# Side-chain changes in a nanobody against a Herbaspirillum HAD domain-containing protein

The nanobody covers a surface of helices, loops and a short stretch of strand on a HAD domain-containing protein from Herbaspirillum. This surface mixes acidic side chains with nonpolar patches and includes the N-terminus. All complexes described here are computer models, so the binding outcomes are predictions and not measurements.

Target sequence: MNVLFLDIDGVLNGYRSLIGLGAYPHAVKEDQRERFDWVAVGMIRRVCEECDVSIVLSSSWRIGMDNTHEIANFLDLPIIDKTPYHNDRNSCRGYEIADWLMCNLHERYAIIDDDSDMLPDQKPYFVQTEHKNGMQVEHYLKLRRIFGNPDKSLEKSCNLTFLEGE

Starting nanobody sequence: EVQLQASGGGLVQPGGSLRLSCAASGITSPFQLTSWYRQAPGKQREVVATISKKDSTVYQDSVEGRFTISRDMAKNTVYLQMNSLKPEDTAVYFCNAFLFRGYVEEYWGQGTQVTVSS

Computed backbone of the complex, before any changes:
């Protein structure tokens, strides 16, 4: 099983989509549907389809919403679980992800997030977005490489070089 | 209504084999994931093996090389072939599946007891 740890803010939205769409999304509600970057959502869906990936939600959106299935259904993404929440000032996103990995089966994993709060051994599998843009083509291509299904022709067309598994 | 029915448990001696079956009814599309879990007395439920929609498989370290998860699409059934059984494999085994087709639903089968007695 291949697993993508998915953040929402700074991945499926950002300043680019705020400017173009007029607002940030704060909930998976129909009146906020137009506030998501649906191109970014589509790229995540394509990674999941092409690389046989299921999603584990690592976003702060997983807190206070009883709701992995609600988010999955709204975004039309294969979100099957969420990372545990550590309500501890000394915790970080990386520890929450590590706890999930320790208790659950996986073959390959990747993390997509705009924050840098990952553990050192997670960094080779971490695709960091910039909050201003959210998910872009270079992040899609890197995810495909991490999952062992690179799009080499598109990588060449985009003039991109990746450190892992070149 | 989607239902999972787990079967094939029993009593075996160490070194023996069993084949567990997880038969699905009421589905219109393949599961995104199907997994076997087990729970020994006094322990937490743990995942043993998983098979993806594209037949990619992963195993818990303690069973890799001894257990094989497989799928028969015509019968909507996932199997766990358990070989070289050890007393520590004694548990109730459960099948779990995720269906994804514009929404996600999770299903659990009833448990089937596996006992490996020396």
């Amino acid at each position: 099983m291949n697993v993508l740890f998915l953040d929402i803010d700074g991945v499926l939205n950002g300043y680019r989509s705020l400017i173009g769409l007029g607002a940030y999304p704060h909930a998976v509600k129909e009146d906020q549907r137009e506030r998501f970057d649906w191109v970014a959502v589509g790229m995540i869906r394509r990674v999941c389809e092409e690389c046989d990936v299921s999603i584990v939600l690592s976003s702060s959106w997983r807190i206070g919403m009883d709701n992995t299935h609600e988010i999955a259904n709204f975004l039309d993404l294969p979100i099957i679980d969420k990372t545990p929440y550590h309500n501890d000032r000394n915790s970080c996103r990386g520890y929450e992800i590590a706890d999930w990995l320790m208790c659950n089966l996986h073959e390959r994993y990747a993390i997509i997030d705009d924050d840098s709060d990952m553990l050192p051994d997670q960094k080779p599998y971490f695709v960091q977005t910039e909050h201003k843009n959210g998910m872009q083509v270079e992040h899609y291509l890197k995810l495909r490489r991490i999952f062992g299904n690179p799009d080499k022709s598109l990588e060449k067309s985009c003039n991109l070089t990746f450190l892992e598994g070149e | 209504e989607v239902q999972l029915q787990a079967s094939g448990g029993g009593l075996v001696q160490p070194g023996g084999s069993l084949r567990l079956s997880c038969a699905a009814s009421g589905i219109t599309s393949p599961f995104q994931l199907t997994s076997w879990y087990r729970q020994a007395p006094g322990k937490q439920r743990e995942v043993v093996a998983t098979i993806s929609k594209k037949d990619s498989t992963v195993y818990q370290d303690s069973v890799e090389g001894r257990f094989t998860i497989s799928r028969d699409m015509a019968k909507n059934t996932v199997y766990l072939q358990m070989n070289s059984l050890k007393p520590e494999d004694t548990a109730v085994y459960f099948c779990n599946a995720f269906l994804f087709r514009g929404y996600v639903e999770e299903y659990w089968g009833q448990g089937t007891q596996v006992t490996v007695s020396s």

Residues are numbered sequentially along each chain, without an antibody numbering scheme. At the start, binder CDR1 lies against target M1, S54 and I80. CDR2 reaches target E49, D52, L105 and E107, while CDR3 covers target A72, N73, D76, L77, P78 and I80. Each mutant is built on the running best, initially the starting nanobody, and compared with it.

## 1. Y59R and Y103T

With Y59R in CDR2 and Y103T in CDR3, the modelled interaction gets stronger. Binder residue 59 only grazes target L105 as either tyrosine or arginine, and T103 rests against target N73 as Y103 did. These contacts do not explain the gain, and neither change can be credited alone. Both enter the running best.

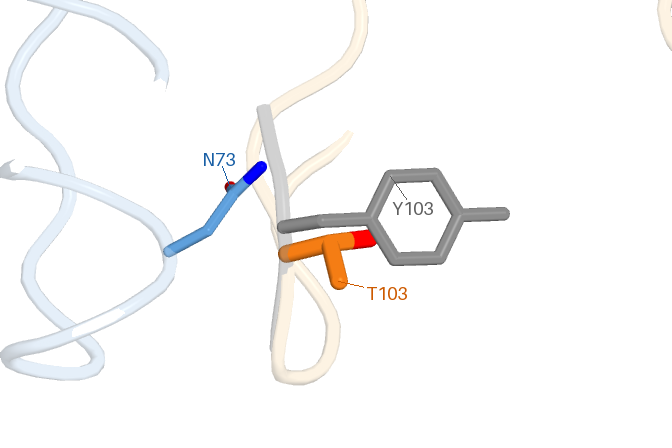
Y103T beside target N73, with the old side chain in gray, the new one in orange and target residues in blue. The close-ups each come from a single predicted structure, whose polar contacts are dashed; some don't hold up in repeat predictions, and the text doesn't count them.

## 2. R59K and E106D

The modelled interaction is about as strong after R59K in CDR2 and E106D in CDR3. Both changes conserve charge at the rim of the interface, where binder residue 59 still brushes target L105 and residue 106 still brushes target H69. Binder T103 loses its contact with target N73 at no evident cost. Neither change is kept.

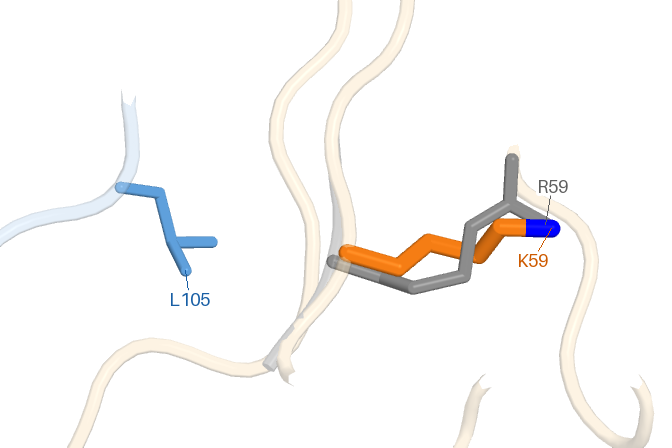
R59K beside target L105.

## 3. L33I

L33I in CDR1 leaves the modelled interaction essentially unchanged. Leucine lies against target M1 and I80, whereas isoleucine, which branches closer to the backbone, reaches only M1. The contact with I80 from this position appears dispensable, and the running best retains leucine.

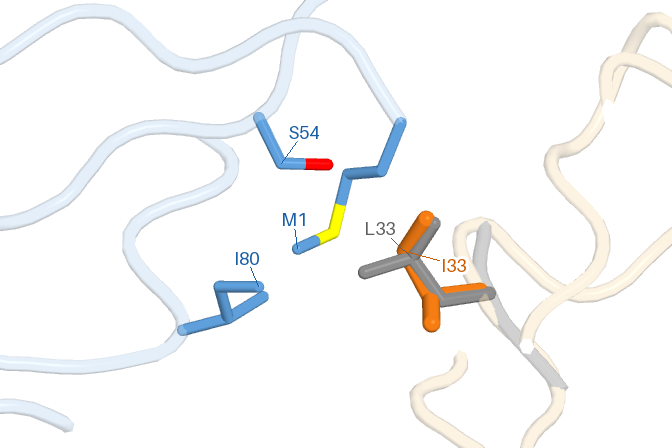
L33I with target M1, S54 and I80.

## 4. F100L

F100L in CDR3 makes the modelled interaction much weaker. The phenylalanine ring spans target D76, L77 and P78, but leucine holds only P78. Binder Q32 also loses its contact with that proline. A smaller aliphatic side chain probably cannot cover this loop as a broad, flat ring does, and F100 stays.

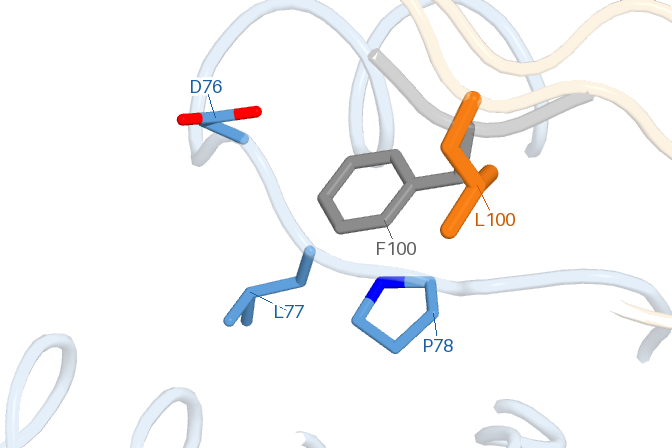
F100L with target D76, L77 and P78.

## 5. Q32Y

The modelled interaction strengthens with Q32Y in CDR1. In the running best, glutamine hydrogen bonds to target S54 and the backbone of V53, and touches P78. Tyrosine gives up the S54 bond but keeps the backbone bond, and it lies against all three residues. The wider packing probably outweighs the lost bond, and Q32Y is carried forward.

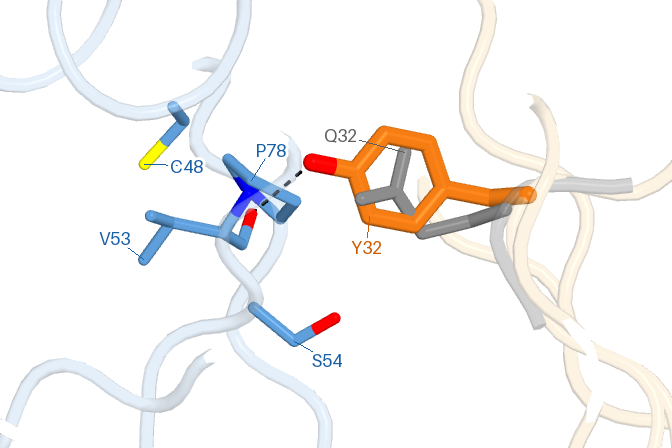
Q32Y with target C48, V53, S54 and P78.

## 6. S52T

S52T in CDR2 has no clear effect on the modelled interaction. Threonine preserves the hydroxyl and its hydrogen bond to target D52, while adding packing against M1 and D52. Elsewhere, binder T103 slips off target N73. The extra methyl group seems to be accommodated without net benefit, so serine remains.

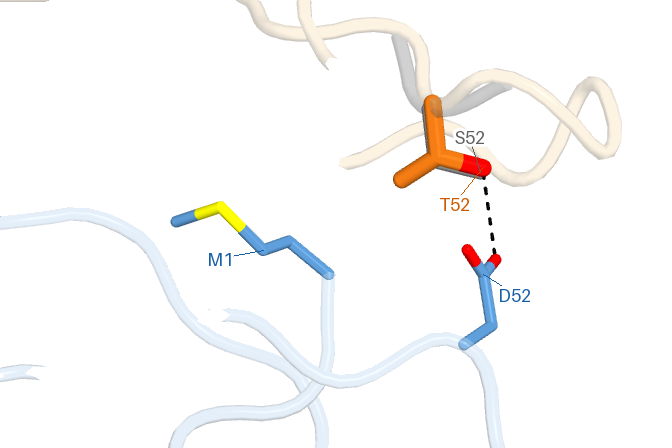
S52T with target M1 and D52.

## 7. K54N and G102Y

When K54N in CDR2 is paired with G102Y in CDR3, the modelled interaction gets far weaker. Lysine hydrogen bonds to the backbone of target E49 and lies along D52, whereas the shorter, neutral asparagine only skims D52. Glycine lightly touches target N73 and D76, and tyrosine just grazes D76. The bond from binder S56 to target E107 also disappears, as does the contact between binder T103 and target N73.

Removing a positive charge from this acidic patch is a plausible cause, but replacing the glycine may also contribute. Both changes are dropped.

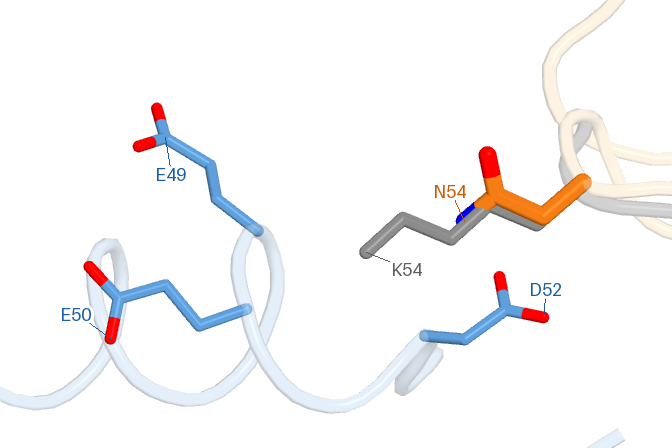
K54N with target E49, E50 and D52.

## 8. T103R

After T103R in CDR3, the modelled interaction holds steady. Arginine rests on target N73 just as threonine does, and its length and charge bring no new partner. The position appears tolerant of quite different side chains. The running best keeps T103.

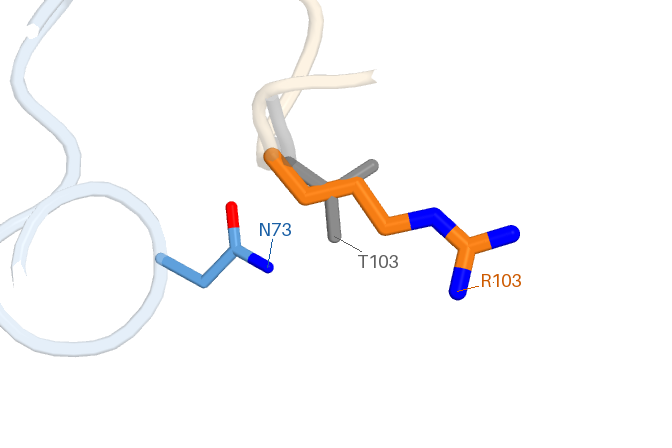
T103R beside target N73.

## 9. T50V

T50V in CDR2 yields a modelled interaction of similar strength. Replacing the hydroxyl with a methyl group preserves packing on target M1 and adds L105, but binder L33 loses contact with target I80. The nonpolar gain and loss may offset each other, and the change is not adopted.

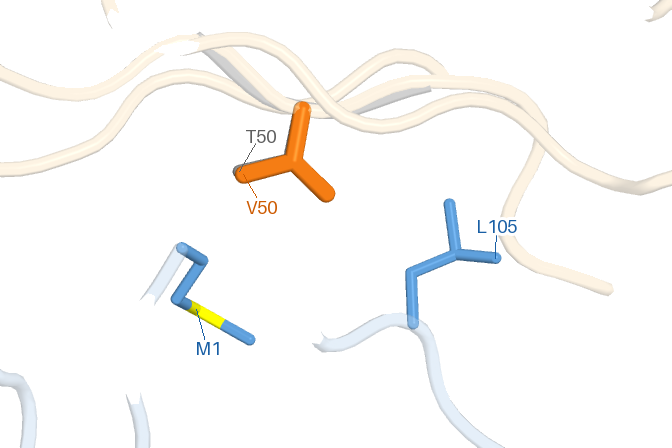
T50V with target M1 and L105.

## 10. S56P

With S56P in CDR2, the modelled interaction weakens sharply. Serine hydrogen bonds to target E107, while the proline mutant has no reliable placement on the target, so its contacts cannot be assigned. Proline lacks both a hydroxyl and a backbone NH, and it restricts the backbone. It may therefore remove the bond and distort the loop as well. S56 is retained.

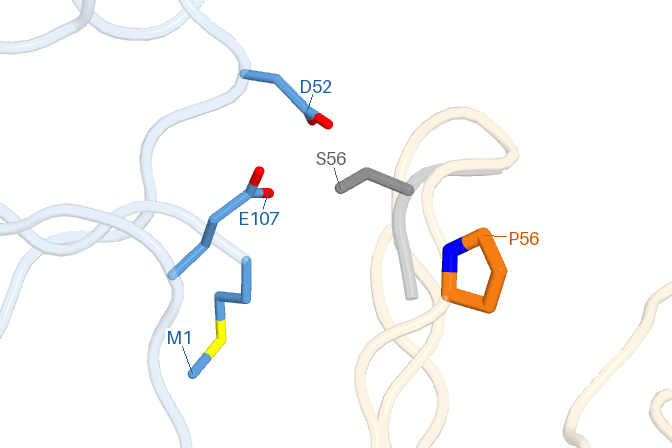
S56P, with the mutant laid onto the earlier design's pose, near target M1, D52 and E107.

## 11. Y32H and G102N

A much weaker modelled interaction follows Y32H in CDR1 and G102N in CDR3. Histidine hydrogen bonds to target S54 but loses tyrosine's bond to the V53 backbone and its packing on V53, S54 and P78. Binder N102 only brushes target N73, and nearby F100 comes away from target D76 and L77. Both binder loops thus lose coverage, although the damage cannot be divided between the two changes. Neither is carried forward.

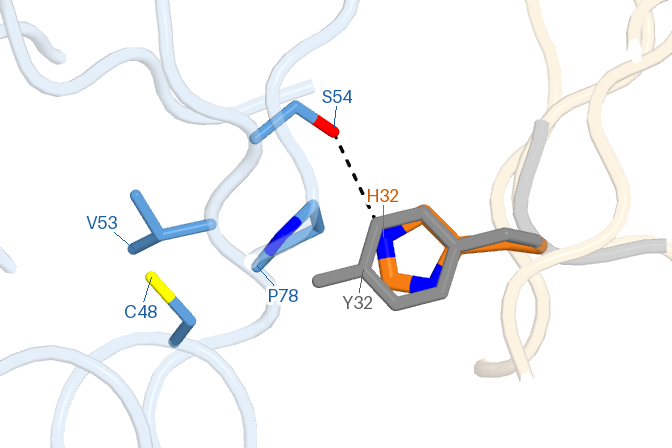
Y32H with target C48, V53, S54 and P78.

## 12. G102L

G102L in CDR3 weakens the modelled interaction. Glycine has only marginal contact with target N73 and D76, and leucine makes no lasting contact at all. So small a loss hardly explains the result. Glycine may instead permit a backbone shape that positions its neighbours, which would also fit the weaker predictions for the pairs containing G102Y and G102N. The glycine stays.

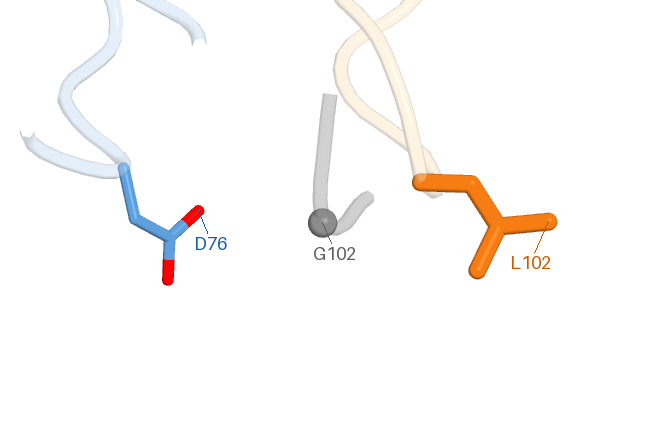
G102L near target D76.

## 13. Y32I and L33W

Combining Y32I and L33W in CDR1 leaves the modelled interaction far weaker. In the running best, binder Y32 engages target V53, S54 and P78, and L33 sits against target M1 and I80. The mutant's position on the target is too uncertain to read new contacts. Isoleucine has no side-chain hydrogen bond donor and tryptophan may crowd the leucine's site, but either explanation is tentative. Both changes are discarded.

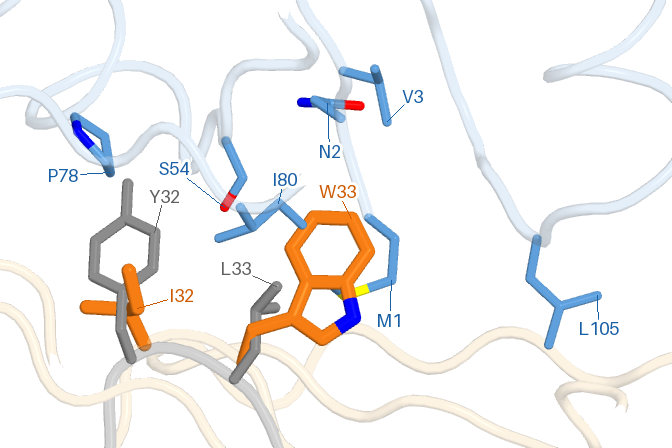
L33W and Y32I with target M1, N2, V3, S54, P78, I80 and L105.

## 14. F100Y

F100Y in CDR3 makes the modelled interaction stronger. Tyrosine preserves the ring's packing across target D76, L77 and P78 and adds hydrogen bonds to both the side chain and backbone of D76. Binder V104 also gains contact with target P78. The hydroxyl probably helps because it finds polar partners without sacrificing the coverage that leucine lost. F100Y joins the running best.

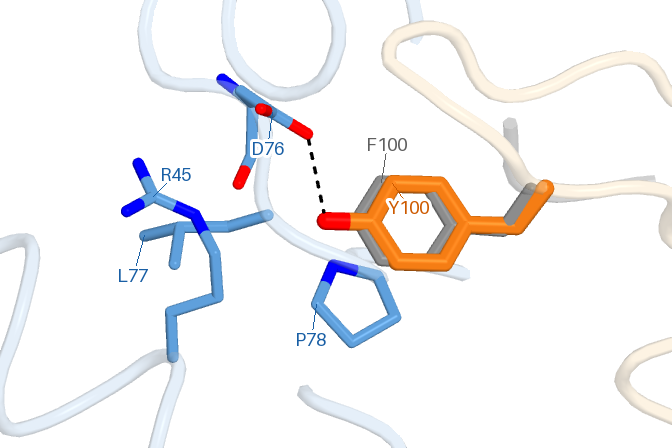
F100Y with target R45, D76, L77 and P78.

## 15. Y32K and R59Y

The modelled interaction gets weaker with Y32K in CDR1 and R59Y in CDR2. Lysine keeps the bond to the backbone of target V53 and the packing on S54 and P78, but no longer packs against V53. Binder residue 59, restored to its starting tyrosine, still only grazes target L105. A flexible chain may fill the site at position 32 less well than a ring, though the reversal at 59 could also matter. Neither change is kept.

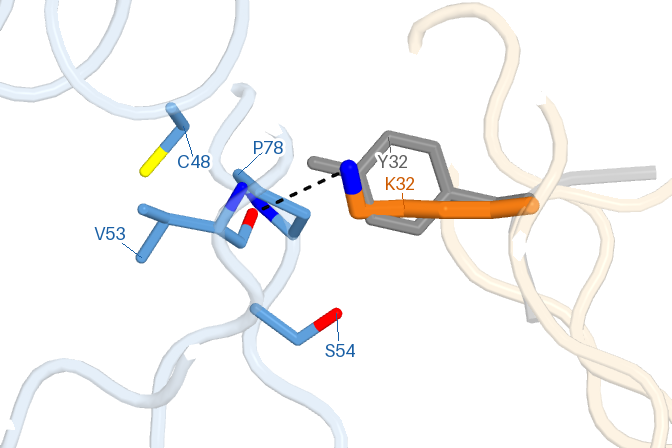
Y32K with target C48, V53, S54 and P78.

## The final design

The best design overall is mutant 14, which carries Q32Y, Y59R, F100Y and Y103T. Its modelled interaction is far stronger than that of the starting nanobody, and its interface is predicted with confidence.

Final nanobody sequence: EVQLQASGGGLVQPGGSLRLSCAASGITSPFYLTSWYRQAPGKQREVVATISKKDSTVRQDSVEGRFTISRDMAKNTVYLQMNSLKPEDTAVYFCNAFLYRGTVEEYWGQGTQVTVSS

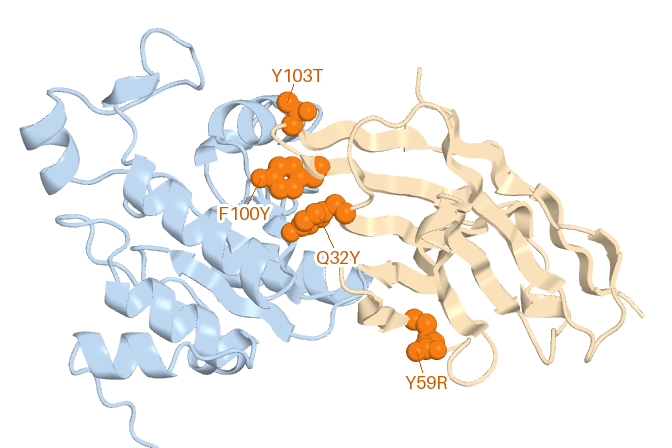
The whole final complex, with the target in pale blue, the binder in pale orange and side chains that differ from the start as orange spheres.

## What this target wants from a binder

The predictions favor tyrosine at binder positions 32 and 100, where it combines broad packing with hydrogen bonding. Y32 covers target V53, S54 and P78 and bonds to the V53 backbone, while Y100 covers target D76 through P78 and bonds to D76.

In CDR2, the models favor polar partners for the acidic patch: serine or threonine at 52 for target D52, and serine at 56 for target E107. Lysine at 54 reaches the backbone of target E49 and E50, although its contribution is not isolated. Nonpolar contacts complete the interface, with binder L33, T50, V47, V58 and F98 sharing target M1, I80 and L105, and binder V104 lying on target A72 and P78.

Similar side chains at binder positions 33, 50, 59 and 106, or arginine at 103, make little predicted difference. The predictions argue against leucine at 100, proline at 56 and replacing G102. They also discourage replacing Y32 or K54 and enlarging L33, though that evidence comes largely from paired changes.